# Designing a Minibinder Against an Immunity Protein Domain

The target is a Tle cognate immunity protein 4 C-terminal domain-containing protein from Algimonas, and the sequence used here may be one domain of it.

Target sequence: MFTVELAWFQFDLPDHATIAAVTASPNPLFPDSRVTTQWRVALERFELTAHLSATRDLTEISRAAFDAGEPGLKQFSQNGIPAVRSGAYDRDRTQIDWGFHLNGLTLSFRLMAKAYPKTLPTDAEAREHAEIIASVRRIAQSH

The binder is a 94-residue minibinder with three strands and two helices.

Starting design: SLEDDPGAVVVVLTPADRLDELPEDERGEAQDFPADDDSLALRASPARLERYRALMEALQEAVDAGDDEATERAAEALVAFLARGPILRVIYLD

Predicted starting complex, target first:
């Protein structure tokens, strides 16, 4: 595992992950096409598309998900960070989104299969994905 | 600071075909980093690190003041800056 820091956030990636800078595209969680930073984390069969966006709060994410008709939107807190999860990875849907909000910024991830959208993760892949997302936390701060 | 950890590297990732959108004084040397073939990983230049640090400090000040409009503007400025080449601080842990 190695740790990545970006703005307020840090998260852990497996050693086999590669990172790509991509041309910024509209974040599907924010239909107003605001400017974002974007990169892609490539695993073996799956990838995480990541965005950093300026946001007032998680309501902006929740509104976009409701407008897109995403069932199963869930709000939670992780390591003291307000968060949302949207979507599912099952036979009918092949993407999950997470958004984490701190102090004017949202870090969001979209998990998708690289080649074939109906590809389901193995138990080991699902644990790997869950470990990455569970690692999202505030950067270490000195007092 | 971003550079105090001996196991850390600060990298700018940019699409190879968009390098010219990064100002020359913000282009660092190539960095050995697990990037794909279409991306360049550059060591963050001192100029780009200074600008990043200043933007983060301005955002922190706005947050500490409880000024929502200033926070929104500072966050937008930071994201626009990072859109030209995100700065990733990478820490390799055993």

The starting design lies across a face built largely from target strands. Its third strand runs beside the target's first, with backbone hydrogen bonds from R89 to E5 and from I91 to T3. L88 sits against V4, L6 and I19, while V90 and Y92 cover F2. At the other edge, L13, P15, F33 and the loop through D36 line up along target residues 18 to 21, and D36 forms a salt bridge with R40. The first helix places M56, L59 and Q60 around W8. The second sets A75, E76 and V79 over A54 and its neighbors, and E72 pairs with R56.

Every structure and every outcome below is computed, judged from the modelled interface and not measured in a lab. Each mutant carries its replacements on the template, the best design so far, and is compared with it.

## P15L and L88Y

This mutant changes P15, on the first strand, and L88, on the third. Predicted binding is unchanged, and the template stays as it is. P15 rests against A21; L15 does the same and adds V22. L88 touches V4, L6 and I19, but Y88 holds no steady contact with the target. The gain at one site may offset the loss at the other, though the pair can't be separated.

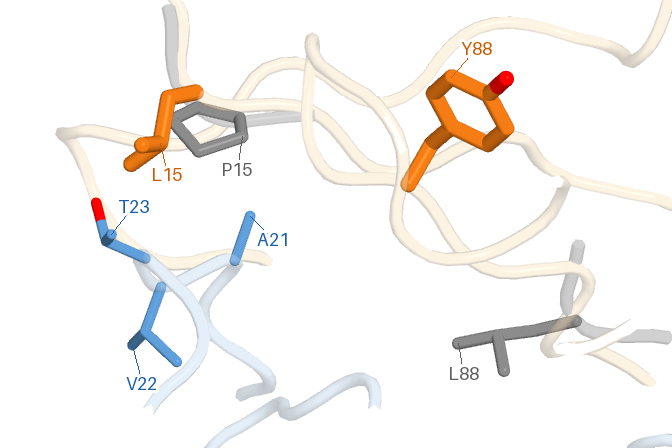
P15L and L88Y, old side chains gray and new ones orange, near target residues A21, V22 and T23 in blue. Each close-up shows one of several predicted models, with close polar atoms joined by dashes; the discussion ignores those that don't recur across predictions.

## L82T

L82 sits on the second helix, against T37. Replacing it with threonine is predicted to be harmless, with no real gain, so L82 stays. T82 keeps touching T37 and adds a hydrogen bond to it, and the backbones of V79 and A83 now bond to T37 as well. A small polar side chain plausibly suits a threonine neighbor, making up for the lost greasy surface.

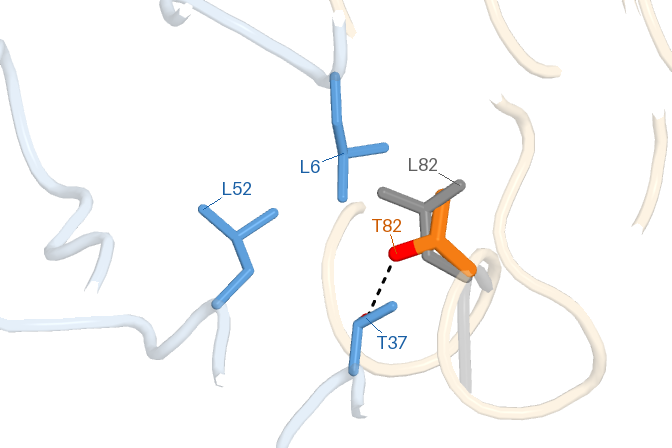
L82T beside target residues L6, T37 and L52.

## I91L

I91 is on the third strand, where its backbone bonds to T3. The leucine mutant ranks level with the template, which is kept. The backbone bond survives, and L91 also rests its side chain against T3. The two side chains are alike in size and greasiness, which probably explains the small effect.

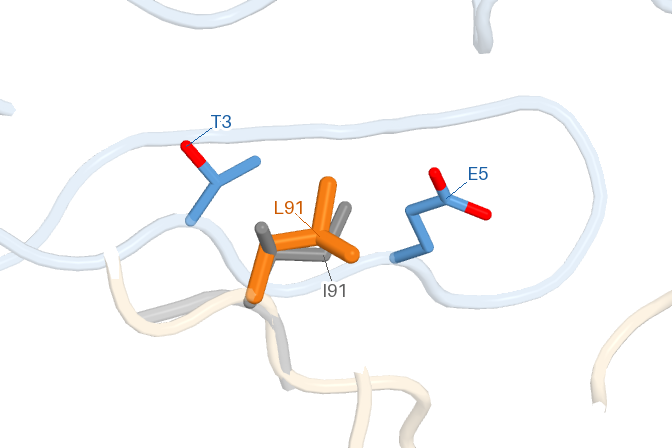
I91L beside target residues T3 and E5.

## A80Q and V90N

Here A80, on the second helix, and V90, on the third strand, change together. The pair leaves predicted binding about where it was, and neither replacement is carried forward. A80 only grazes V35, and Q80 finds no lasting contact. V90 covers F2, while N90 merely brushes F2 and T3. Asparagine is a less natural partner for an aromatic ring than valine, yet any cost is hidden here, perhaps by shifts elsewhere: L13 reaches A20, and the V79 backbone bonds to T37.

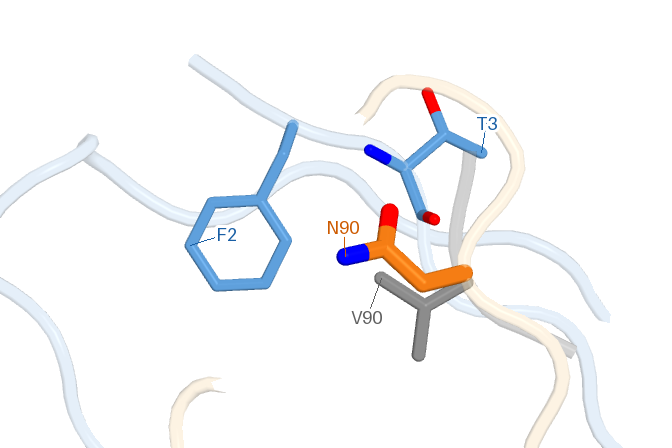
V90N beside target residues F2 and T3.

## L82R

Position 82 returns, this time with arginine. The mutant ranks worse, and L82 remains. The long side chain leaves T37 and lies against L6 instead, while L88 loses its own contact with L6 and P34 loses T18. A likely reason is that a charged group gains little from a greasy neighbor such as L6.

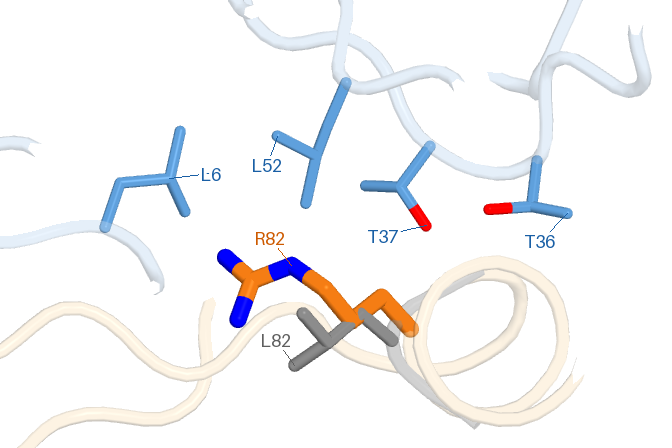
L82R beside target residues L6, T36, T37 and L52.

## M56I and A83N

M56, on the first helix, sits against A7 and W8; A83, on the second, lies at the fringe of T36 and T37. Changing both is predicted to be harmless, and the template again stands. I56 still covers A7 and W8, as expected when one greasy side chain replaces another, and N83 settles against T37. Neither replacement can be judged alone.

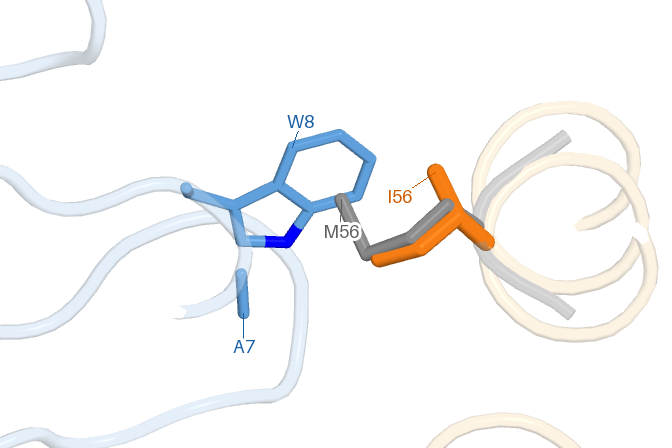
M56I beside target residues A7 and W8.

## A75P

A75 is on the second helix, against A54 and G104. With proline there, affinity is expected to stay about the same, so alanine is retained. P75 keeps both contacts and adds L105, while P34 lets go of T18. Proline often disturbs helices, but it is compact, which may be why it fits this close spot.

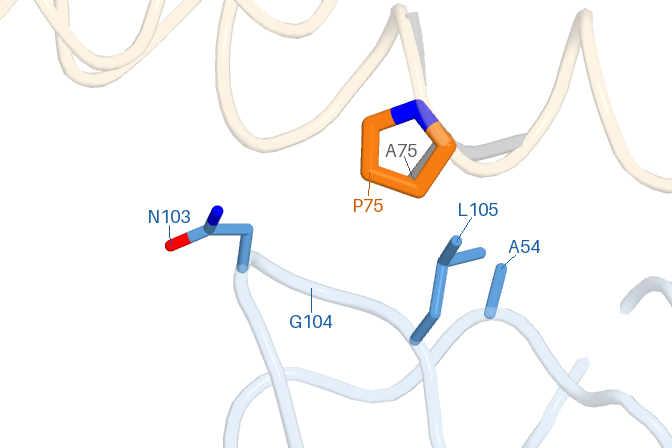
A75P beside target residues A54, N103, G104 and L105.

## V63Q

V63, near the end of the first helix, rests against N103. Glutamine makes no clear difference to predicted binding, and V63 is kept. Q63 holds the same contact, and P34 moves from T18 to F2. A polar side chain is a reasonable match for asparagine, so little seems to be lost.

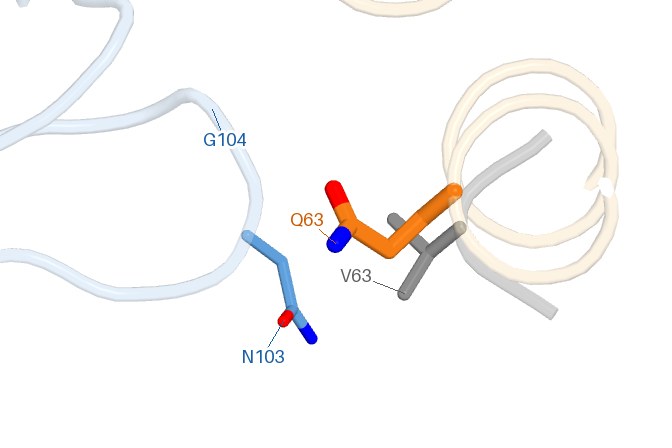
V63Q beside target residues N103 and G104.

## A75F

Position 75 now receives phenylalanine. This replacement is predicted to be strongly harmful, and A75 stays. F75 touches A54 and T55 but gives up G104. Around it, E76 loses A54, and V79 loses L52 and S53. New contacts from S39, Q60 and P86 don't make up for this. The ring is probably too large for a spot where alanine and proline both fit.

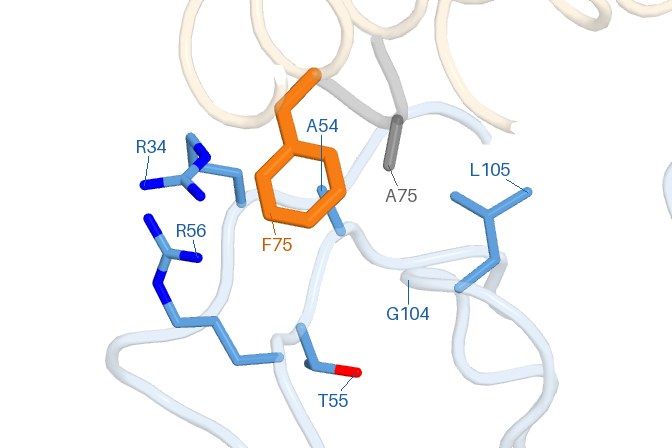
A75F beside target residues R34, A54, T55, R56, G104 and L105.

## D37A and A83S

D37 sits in the loop between D36 and D38, and A83 is on the second helix. Replacing both is predicted to strengthen binding, and this mutant becomes the new template, carrying A37 and S83. The contacts hardly explain it. Neither D37 nor A37 holds the target steadily, and S83 grazes T36 and T37 just as A83 did. The one recorded gain is L13 reaching A20. The credit can't be divided between the two.

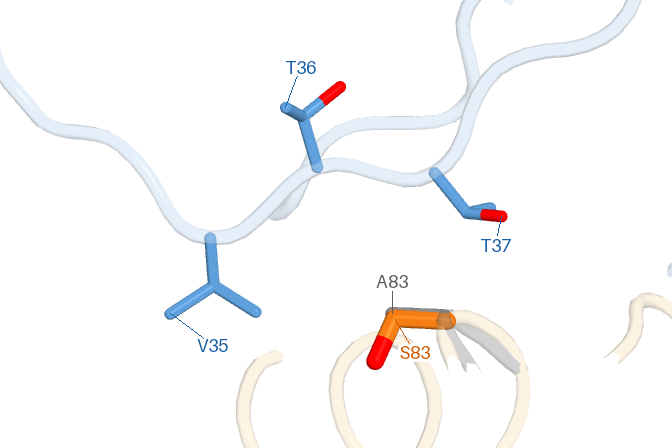
A83S beside target residues V35, T36 and T37.

## I91R and L93N

In the new template, I91 rests against T3 as well as bonding to it through the backbone, and L93 skims M1 and T3 in the final loop. Changing both is predicted to weaken binding, so neither is adopted. R91 keeps its T3 contacts, forms a salt bridge with E5 and bonds to Q10, and the N93 side chain bonds to the backbone of M1. Yet R91 also comes close to R137, and this like charge may cost more than the new bonds return.

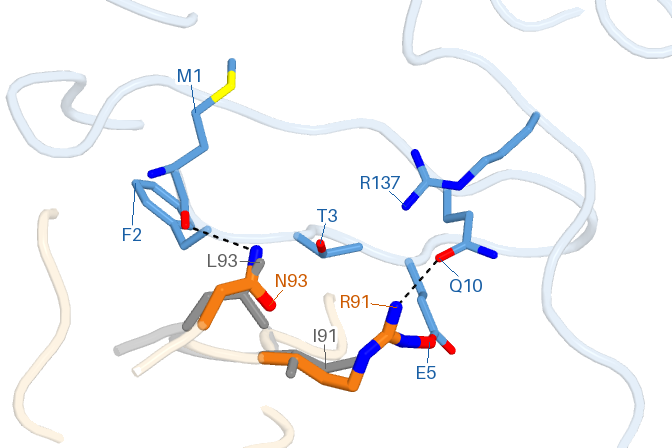
I91R and L93N beside target residues M1, F2, T3, E5, Q10 and R137.

## I91R

This mutant tests the arginine without L93N. It too ranks worse than the template, which keeps I91. The salt bridge with E5 forms again, and R18 gains a hydrogen bond to T23, but R91 still sits near R137. Arginine alone is therefore enough to reduce predicted binding, with repulsion from R137 a plausible cause.

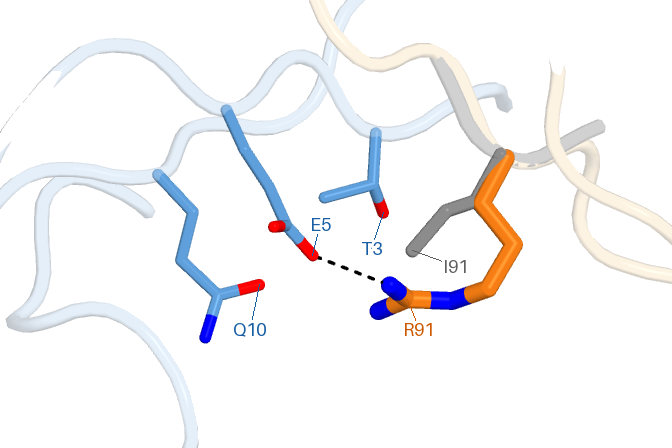
I91R beside target residues T3, E5 and Q10.

## L59R and E72D

L59, on the first helix, sits against W8 and L105, and E72, on the second, pairs with R56. With both replaced, affinity is expected to fall sharply, and the template is unchanged. D72 keeps the salt bridge. R59 still touches W8 and bonds to the backbone of N103, but it leaves L105. Losing a greasy side chain there is the likelier problem, though the pair was not split.

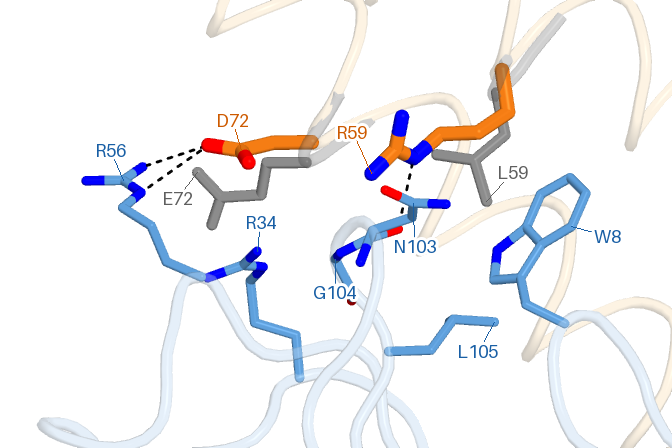
L59R and E72D beside target residues W8, R34, R56, N103, G104 and L105.

## T71H

T71, on the second helix, only skims N103 and G104. Histidine is predicted to be harmful here, and T71 stays. On paper the contacts improve: the H71 side chain bonds to the backbone of both residues and rests against them. A75, however, loses A54. The larger side chain may disturb its neighbor, but the contacts don't settle the matter.

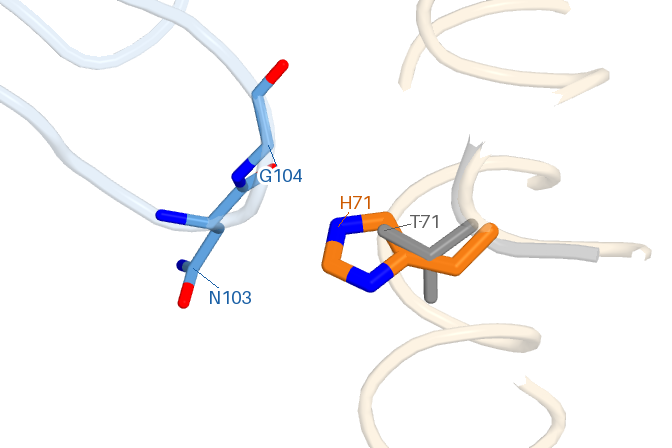
T71H beside target residues N103 and G104.

## L2E and A80Y

L2, in the opening loop, brushes E5, and A80 lies near V35. This double mutant ranks below the template, and both original residues are kept. E2 has no steady contact, and Y80 grazes V35 much as alanine did. L13 loses A20 and P15 loses V22. An acid near E5 is a poor match of charge, but the tyrosine could equally be to blame.

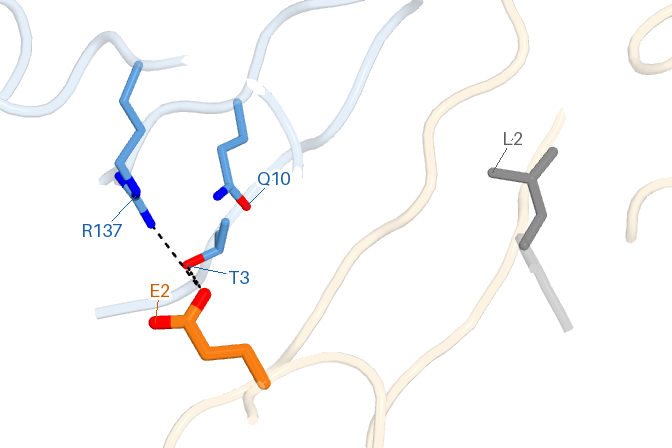
L2E beside target residues T3, Q10 and R137.

## L13R

L13, on the first strand, rests against I19, A20 and A21. Arginine reduces predicted binding, so L13 remains. R13 only skims those three residues, P15 loses A21 and V22, and F33 loses I19. A charged side chain is poorly matched to this greasy patch, which probably explains the drop.

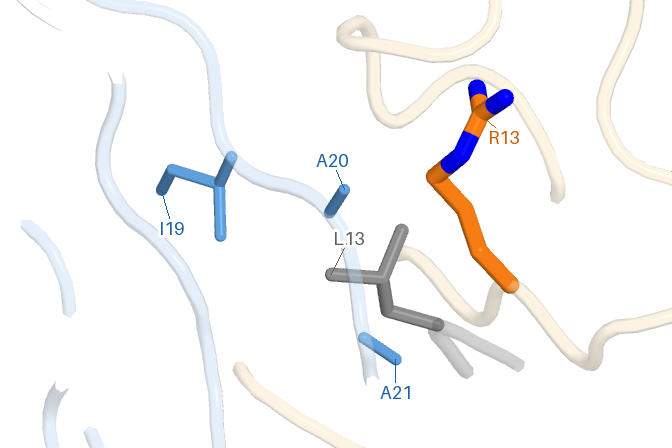
L13R beside target residues I19, A20 and A21.

## P86S

P86 opens the third strand and lies at the margin of L6 and T37. Serine is predicted to be helpful, and S86 joins the template. It rests against W39 and forms a hydrogen bond with it, which the proline side chain could not do. Elsewhere the picture is mixed: D17 bonds to T23 and D38 forms a salt bridge with R40, while P34 and D36 lose their backbone bonds to I19.

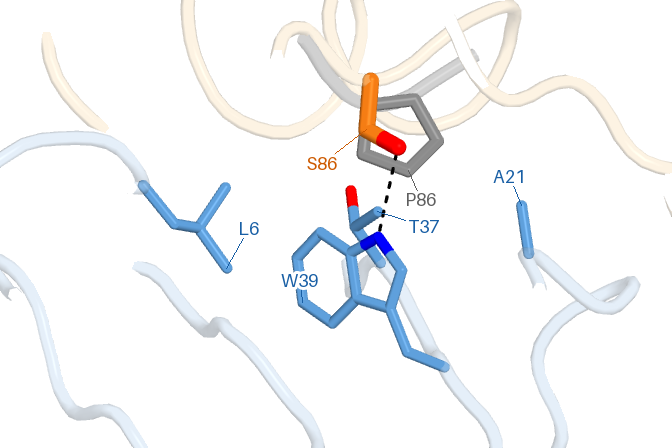
P86S beside target residues L6, A21, T37 and W39.

## The finished design

The best design carries D37A, A83S and P86S, and its predicted binding is far better than that of the starting design.

Final design: SLEDDPGAVVVVLTPADRLDELPEDERGEAQDFPADADSLALRASPARLERYRALMEALQEAVDAGDDEATERAAEALVAFLSRGSILRVIYLD

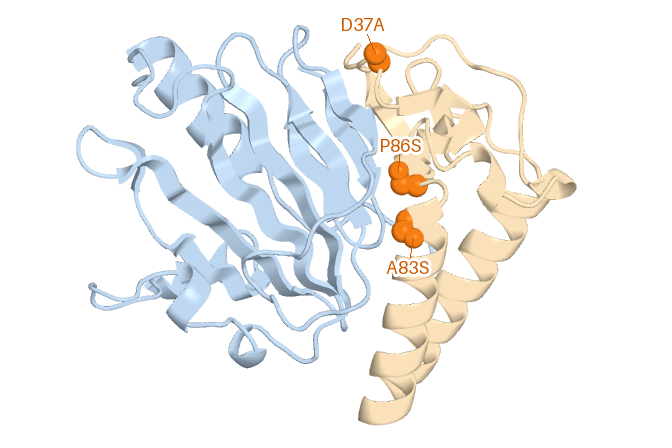
The whole complex, target pale blue and binder pale orange, with the replaced side chains as orange spheres.

## What this target wants from a binder

The predictions favor a greasy side chain at position 13, against I19 and A20, where arginine does poorly. Position 59, facing W8 and L105, probably wants the same, though its arginine was tried only alongside E72D. At 56, methionine and isoleucine both seem to serve beside A7 and W8.

On the third strand, position 91 accepts isoleucine or leucine but not arginine, despite the nearby E5. Position 86 favors a small polar residue that can bond to W39. R89, never varied, pairs with E5 in the model.

On the second helix, position 75 needs something compact: alanine or proline, not phenylalanine. Position 82 tolerates leucine or threonine but not arginine, and histidine at 71 is best avoided. Serine at 83 and alanine at 37 came as a helpful pair, so their separate worth is unknown.

Above all, the predictions warn against trusting a new bond by itself. Several mutants gained hydrogen bonds or salt bridges and still ranked worse, so a replacement must also suit the size and charge of its surroundings.